This notebook follows an antibody Fv, a paired VH and VL, against the pyridine nucleotide-disulphide oxidoreductase family protein from Clostridiaceae. The target sequence shown may be only one domain of that protein.

Target: MIKEKVLDLANHISNKKRGSKNEIKATDPEYMILELVVTNEMAEVALCMEIRKKVTAKEIAPLCGKALEETTKRLLELAEAGVCFVNQVDGIDIFWYDTWVPGIMEMMVNNKKNVKKYPQIARAFEAYGRVR

Starting binder, VH and VL: VH: EVKLLESGPGLVQPSQTLSLTCTVSGFSHTKAADSWVRQPPGKGLEWIAAIGYVGTKNYNSALKSRLSINRDTSKSQVFLKMNSLQTEDTAIYFCTRIPVYEGRTYWGPGTMVTVSS VL: DIQMTQSPPSLSASLGDKVTITCQASQDAEGFVAWYQQKPGKAPRQLIRYADELALGTPSRFSGSGSGRDFSFSISNVASEDIASYYCLQLDMPYTFGAGTKLEIK

The site is mostly helical. Leu47, Cys48, Ile60, Leu63 and Leu68 give it a greasy core, and charged residues, including Glu44, Glu50, Lys58 and Glu59, surround that core. VH covers most of it, while VL sits over Lys58 to Leu68. Residues are numbered sequentially along each chain, not by an antibody scheme.

All structures here are modelled, and whether a swap strengthens, weakens or preserves binding is a computed judgement, not a measurement.

## Trial 1

In the VH p.Ala32Ser, VH p.Val100Ala, VL p.Phe32Trp variant, the predicted bond with the target is about as strong as in the working design, which stays unchanged. In CDR-L1, Phe32 lies against the target's Lys58, Ala61, Pro62 and Leu68, and Trp32 keeps all four. In CDR-H3, Ala100 still meets Leu63 but gives up Glu59. Position 32 of CDR-H1 makes only light contact with Leu63 either way. The likely reason for the near-tie is that one large aromatic replaces another in VL while the other two swaps are small.

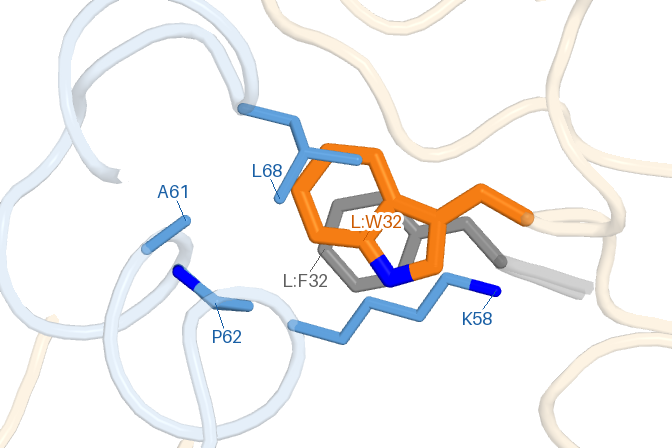
VL p.Phe32Trp beside target residues Lys58, Ala61, Pro62 and Leu68, with the old side chain in gray, the new one in orange and the target in blue. Dashes in these pictures mark polar contacts in a single prediction; the text counts only contacts that most of the models share.

## Trial 2

Logged: VH p.Val54Ala, VH p.Ile98Thr, VL p.Glu30Ser. Predicted affinity for the target: much worsened, so the working design stands. Before the swaps, Val54 in CDR-H2 rests on Glu44 and Leu47, and Ile98 in CDR-H3 grazes Leu63. Glu30 in CDR-L1 bonds to Lys58 through its own backbone and touches Leu68. The model gives no trustworthy placement for the variant, so its new contacts cannot be read. One possible factor is Thr98, which puts a polar group near greasy Leu63, but the three swaps are not separated.

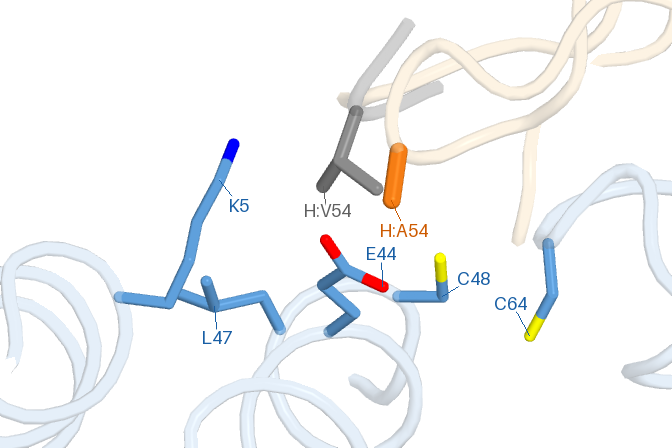
VH p.Val54Ala laid onto the earlier design's pose, with target residues Lys5, Glu44, Leu47, Cys48 and Cys64.

## Trial 3

After VH p.Tyr53Ser, VH p.Asn58Asp and VH p.Tyr101Lys, the binder is expected to show a large loss in affinity relative to the working design, which is kept. Tyr53 in CDR-H2 covers Leu47, Cys48 and Leu63, and also pairs with Leu63 backbone to backbone. The Asn58 side chain bonds to the backbone of Gly65. Tyr101 in CDR-H3 reaches Met49, Glu50, Lys53, Val55 and Ile60. No reliable pose emerges for the variant. Lys101 may suit its surroundings poorly, since it trades an aromatic ring for a charge beside Val55 and Ile60.

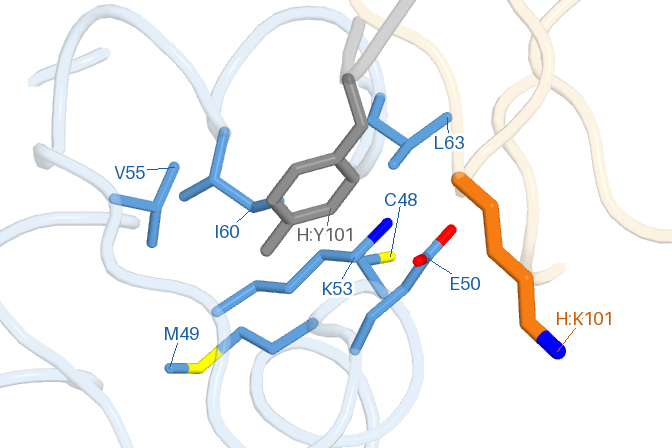
VH p.Tyr101Lys laid onto the earlier design's pose, with target residues Cys48, Met49, Glu50, Lys53, Val55, Ile60 and Leu63.

## Trial 4

Provided VH p.Thr30Ser and VL p.Asp92Leu are present, the binder's modelled hold on the target loosens greatly, and the working design carries on. Thr30 in CDR-H1 only grazes Glu50. Asp92 in CDR-L3 does more: its side chain hydrogen-bonds to the backbone of Leu68. The variant has no dependable pose to compare. A Leu side chain cannot form a hydrogen bond, which probably matters here, though Ser30 travels with it.

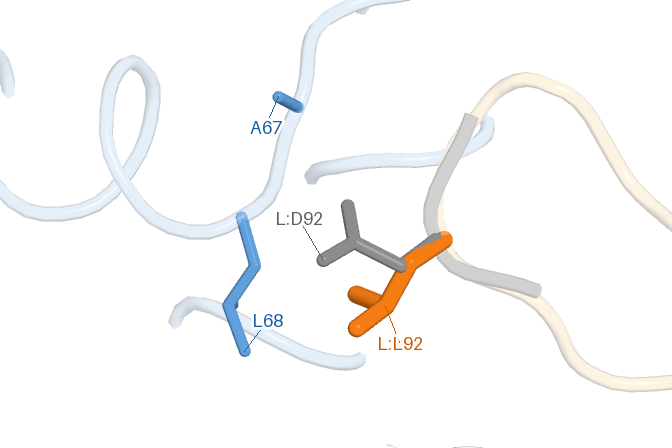
VL p.Asp92Leu laid onto the earlier design's pose, with target residues Ala67 and Leu68.

## Trial 5

Against the target, the VH p.Ala33Val, VH p.Thr56Tyr variant is predicted to perform worse than the working design, which remains in place. Val33 in CDR-H1 keeps Ala33's contact with Leu63. In CDR-H2, Thr56 bonds to the backbone of Cys64 and rests on Gly65, whereas Tyr56 leans on Lys66 instead. Nearby, VH Lys31 gains a salt bridge with Glu50 but loses its hydrogen bonds to His12 and to the backbone of Leu47. The larger Tyr may cost the compact fit at Gly65, and the new salt bridge does not appear to make up for the losses.

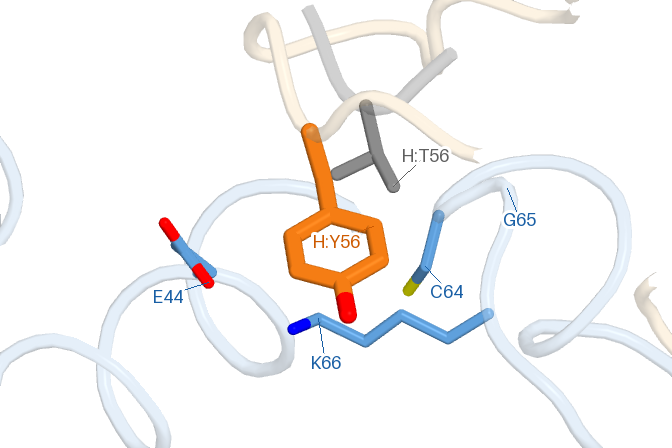
VH p.Thr56Tyr with target residues Glu44, Cys64, Gly65 and Lys66.

## Trial 6

If I had to sum up VH p.Lys31Gly, VH p.Ala32Leu and VL p.Asp92Leu in a word, it'd be "worse", and by a wide margin in the predictions. The working design stays. Lys31 is a hub of CDR-H1: its side chain bonds to His12 and to the backbones of Leu47 and Met49, and it lies along Cys48, Glu50 and Leu63. Gly31 has no side chain to do any of this, a probable part of the loss. Leu92 also returns without Asp92's bond to Leu68, so the blame stays shared. The variant's pose is too uncertain to read.

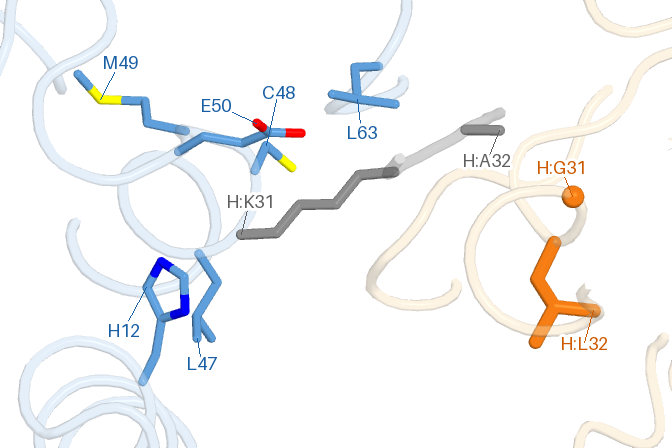
VH p.Lys31Gly and p.Ala32Leu laid onto the earlier design's pose, with target residues His12, Leu47, Cys48, Met49, Glu50 and Leu63.

## Trial 7

In the VH p.Lys31Arg, VH p.Ala32Asn, VL p.Tyr95Asp variant, the predicted bond with the target is far weaker than in the working design, which is retained. Lys31 again gives up its place among His12, Leu47, Met49 and their neighbors. Ala32 touches Leu63 lightly, and Tyr95 in CDR-L3 touches Pro62 lightly. No confident set of new contacts is available. Arg31 keeps the positive charge, so charge alone may not satisfy this spot, but the companion swaps leave that open.

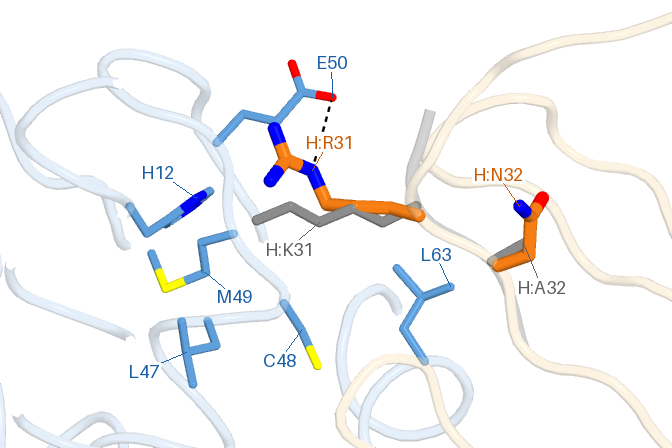
VH p.Lys31Arg and p.Ala32Asn with target residues His12, Leu47, Cys48, Met49, Glu50 and Leu63.

## Trial 8

Logged: VH p.Ala32Gly, VH p.Val54Tyr. Predicted affinity for the target: much worsened, and the working design does not change. Ala32 is a minor neighbor of Leu63, while Val54 sits snugly on Glu44 and Leu47. The model cannot settle the variant on the target. Tyr54 is much bulkier than Val54 and may crowd this part of the site, although Gly32 could also contribute.

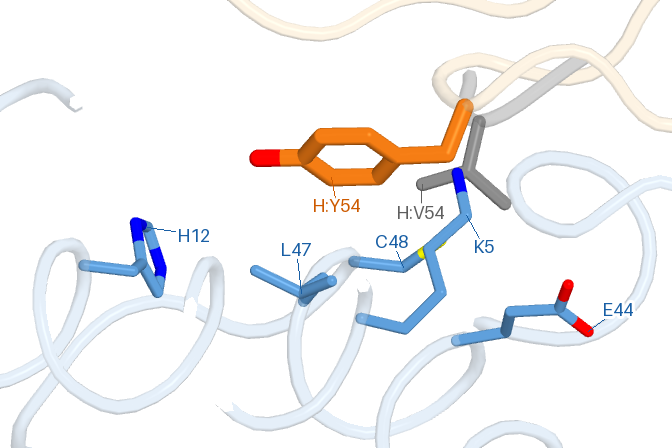
VH p.Val54Tyr with target residues Lys5, His12, Glu44, Leu47 and Cys48.

## Trial 9

After VH p.Ala33Val, VH p.Gly52Arg and VL p.Glu30Asp, the binder is expected to show a large loss in affinity relative to the working design, which is kept. Ala33 rests on Leu63, and Gly52 in CDR-H2 passes close to Leu63, Cys64 and Gly65. Glu30 holds Lys58 through its backbone and lies on Leu68. The pose of the variant is unreliable. The likeliest strain is Arg52, a long charged side chain where there was none, but this trial does not isolate it.

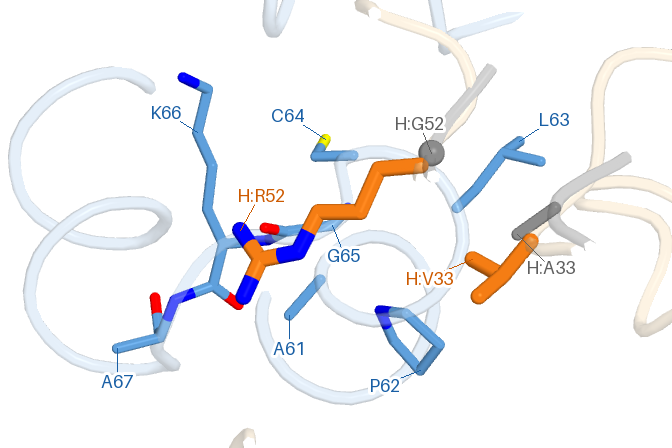
VH p.Gly52Arg and p.Ala33Val laid onto the earlier design's pose, with target residues Ala61, Pro62, Leu63, Cys64, Gly65, Lys66 and Ala67.

## Trial 10

Provided VH p.Tyr53His, VH p.Tyr101Glu and VL p.Glu53Phe are present, the binder's modelled hold on the target loosens greatly. The working design stays. Tyr53 and Tyr101 are the two VH aromatics over the greasy core, the first at Leu47, Cys48 and Leu63, the second around Val55 and Ile60. VL Glu53, in CDR-L2, sits near the target's Glu59, so Phe53 removes a like-charge clash. That relief does not rescue the variant, whose pose is unresolved. A charged Glu101 beside Val55 and Ile60 is a plausible cause.

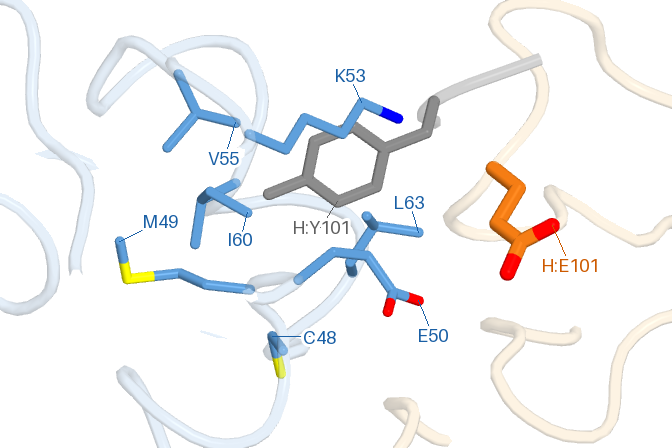
VH p.Tyr101Glu with target residues Cys48, Met49, Glu50, Lys53, Val55, Ile60 and Leu63.

## Trial 11

Against the target, the VH p.Ile98Leu, VH p.Tyr101Phe variant is predicted to perform better than the working design, and it becomes the new working design. Leu98 touches Pro62 as well as Leu63, both lightly. Phe101 keeps Lys53, Val55 and Ile60 but drops Met49, Glu50 and the side-chain bond to Glu50's backbone. VL Met93 now rests on Gly65, Lys66 and Ala67, while VH Lys31 loses its bond to His12. Phe, lacking Tyr's hydroxyl, may simply be more at ease among nonpolar neighbors. The two swaps share the credit.

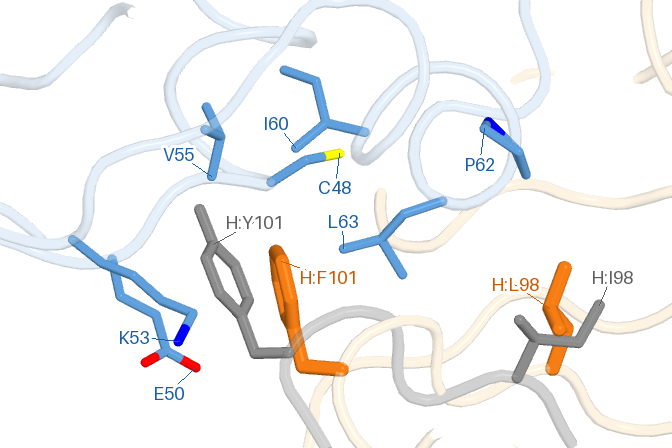
VH p.Tyr101Phe and p.Ile98Leu with target residues Cys48, Glu50, Lys53, Val55, Ile60, Pro62 and Leu63.

## Trial 12

If I had to sum up VH p.Val54Ala, VH p.Thr105Val and VL p.Met93Phe in a word, it'd be "worse", again by a wide predicted margin. The design from Trial 11 remains the working design. Ala54 keeps everything Val54 has: a bond from its backbone to Lys5 and contact with Glu44 and Leu47. Phe93 keeps Gly65 and Lys66 but leaves Ala67. Position 105, late in CDR-H3, has no steady target contact before or after. Lys31 even gains a salt bridge with Glu50. The contacts do not explain so large a drop.

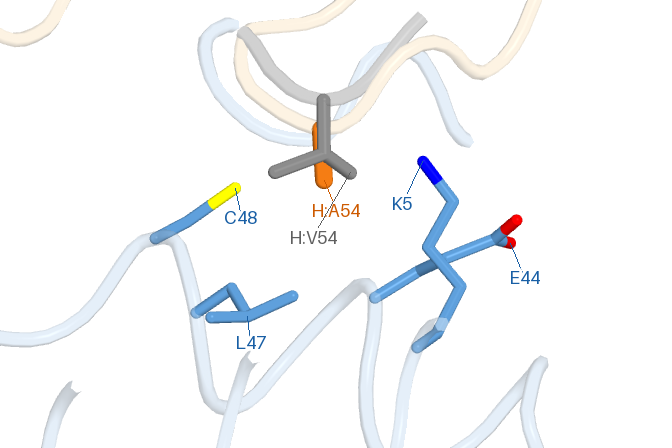
VH p.Val54Ala with target residues Lys5, Glu44, Leu47 and Cys48.

## Trial 13

In the VH p.Thr56Asp, VH p.Leu98Glu, VL p.Asp92Thr variant, the predicted bond with the target is far weaker than in the working design, which holds its place. Thr56 now lies only lightly against Glu44, Cys64, Gly65 and Lys66. Leu98 brushes Pro62 and Leu63, and Asp92 still bonds to the backbone of Leu68. The variant's own contacts are too uncertain to describe. Asp56 would bring a negative charge toward Glu44, a likely source of repulsion, but all three swaps are suspects.

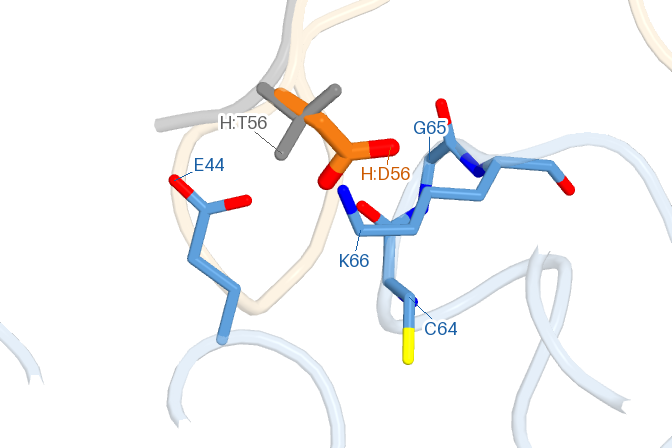
VH p.Thr56Asp laid onto the earlier design's pose, with target residues Glu44, Cys64, Gly65 and Lys66.

## Trial 14

Logged: VH p.Tyr53Leu, VH p.Asn58Tyr. Predicted affinity for the target: much worsened, leaving the working design as it is. Tyr53 covers Cys48 and Leu63 and pairs with Leu63's backbone; Asn58 bonds through its side chain to the backbone of Gly65. No credible pose shows what replaces them. Leu53 is still greasy, so the loss may reflect the missing aromatic ring, unless the much larger Tyr58 is to blame.

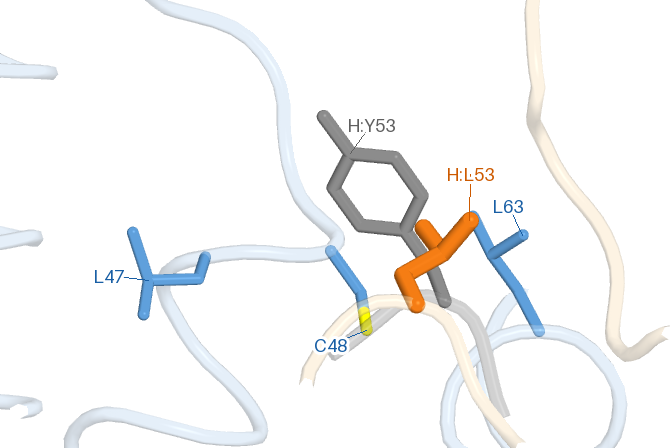
VH p.Tyr53Leu laid onto the earlier design's pose, with target residues Leu47, Cys48 and Leu63.

## Trial 15

After VH p.Val54Ala, VL p.Phe32Met and VL p.Met93Phe, the binder is expected to show a gain in affinity over the working design, and this variant takes its place. Ala54 retains Lys5, Glu44 and Leu47. Met32 keeps Lys58, Pro62 and Leu68 but lets go of Ala61, and Phe93 stays on Gly65 and Lys66. VH Thr56 settles more firmly on Gly65 and Lys66, and VL Tyr50 in CDR-L2 gains a side-chain bond to Glu59's backbone. Those gains may account for the improvement. Ala54 and Phe93 also appear in Trial 12, which makes p.Thr105Val a suspect there, though Met32 could instead be compensating.

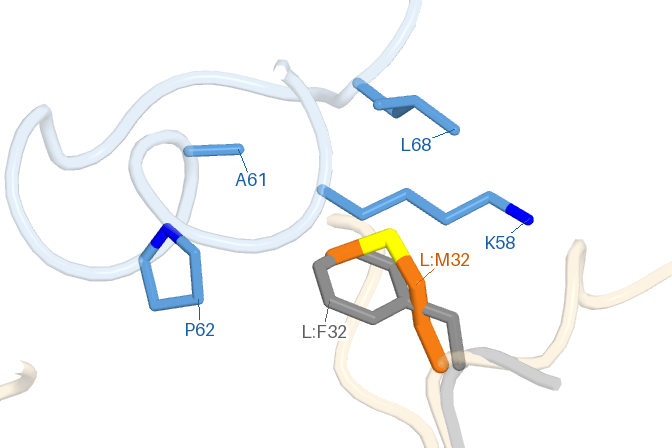
VL p.Phe32Met with target residues Lys58, Ala61, Pro62 and Leu68.

## The overall best

The variant from Trial 15 is the best design, predicted to bind far better than the starting one. It carries VH p.Val54Ala, p.Ile98Leu and p.Tyr101Phe, with VL p.Phe32Met and p.Met93Phe.

Final binder, VH and VL: VH: EVKLLESGPGLVQPSQTLSLTCTVSGFSHTKAADSWVRQPPGKGLEWIAAIGYAGTKNYNSALKSRLSINRDTSKSQVFLKMNSLQTEDTAIYFCTRLPVFEGRTYWGPGTMVTVSS VL: DIQMTQSPPSLSASLGDKVTITCQASQDAEGMVAWYQQKPGKAPRQLIRYADELALGTPSRFSGSGSGRDFSFSISNVASEDIASYYCLQLDFPYTFGAGTKLEIK

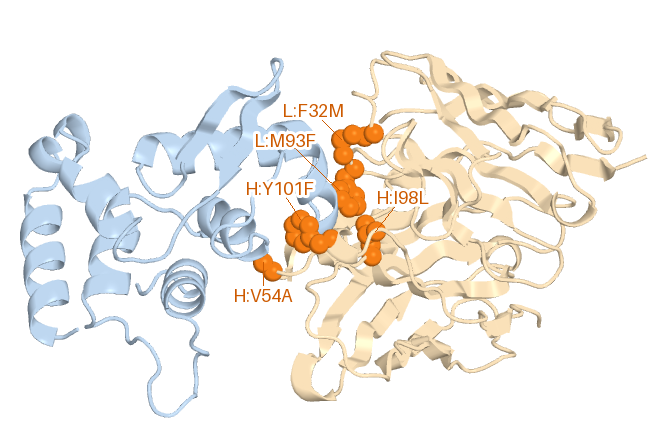
The whole final complex, with the target in pale blue, the binder in pale orange and the side chains that differ from the start as orange spheres.

## What this target wants from a binder

The predictions favor a VH that covers the greasy core with aromatics. Tyr53 belongs over Leu47, Cys48 and Leu63; Ser, His and Leu there all appear in failing combinations. Position 101 favors Phe near Val55 and Ile60, and both charged replacements coincide with large losses. Position 98 seems to want a greasy side chain, Leu being the best seen.

Around that core, the predictions favor keeping Lys31 for His12 and the Leu47 and Met49 backbones, and Asn58 for the backbone of Gly65. Small residues look safest at 33 and 54, and Thr at 56, where neither Tyr nor Asp helps.

On VL, Asp92 is worth keeping for Leu68's backbone, as is Glu30 beside Lys58. Position 32 accepts Phe, Trp or Met, and Phe93 suits Gly65 and Lys66 in the best design.

What to avoid is charge against the greasy core, bulk at VH 52 or 54, and the loss of side chains that bond to the target's backbone. Most of these swaps were tried in company, so each lesson is a lead to test singly, not a settled rule.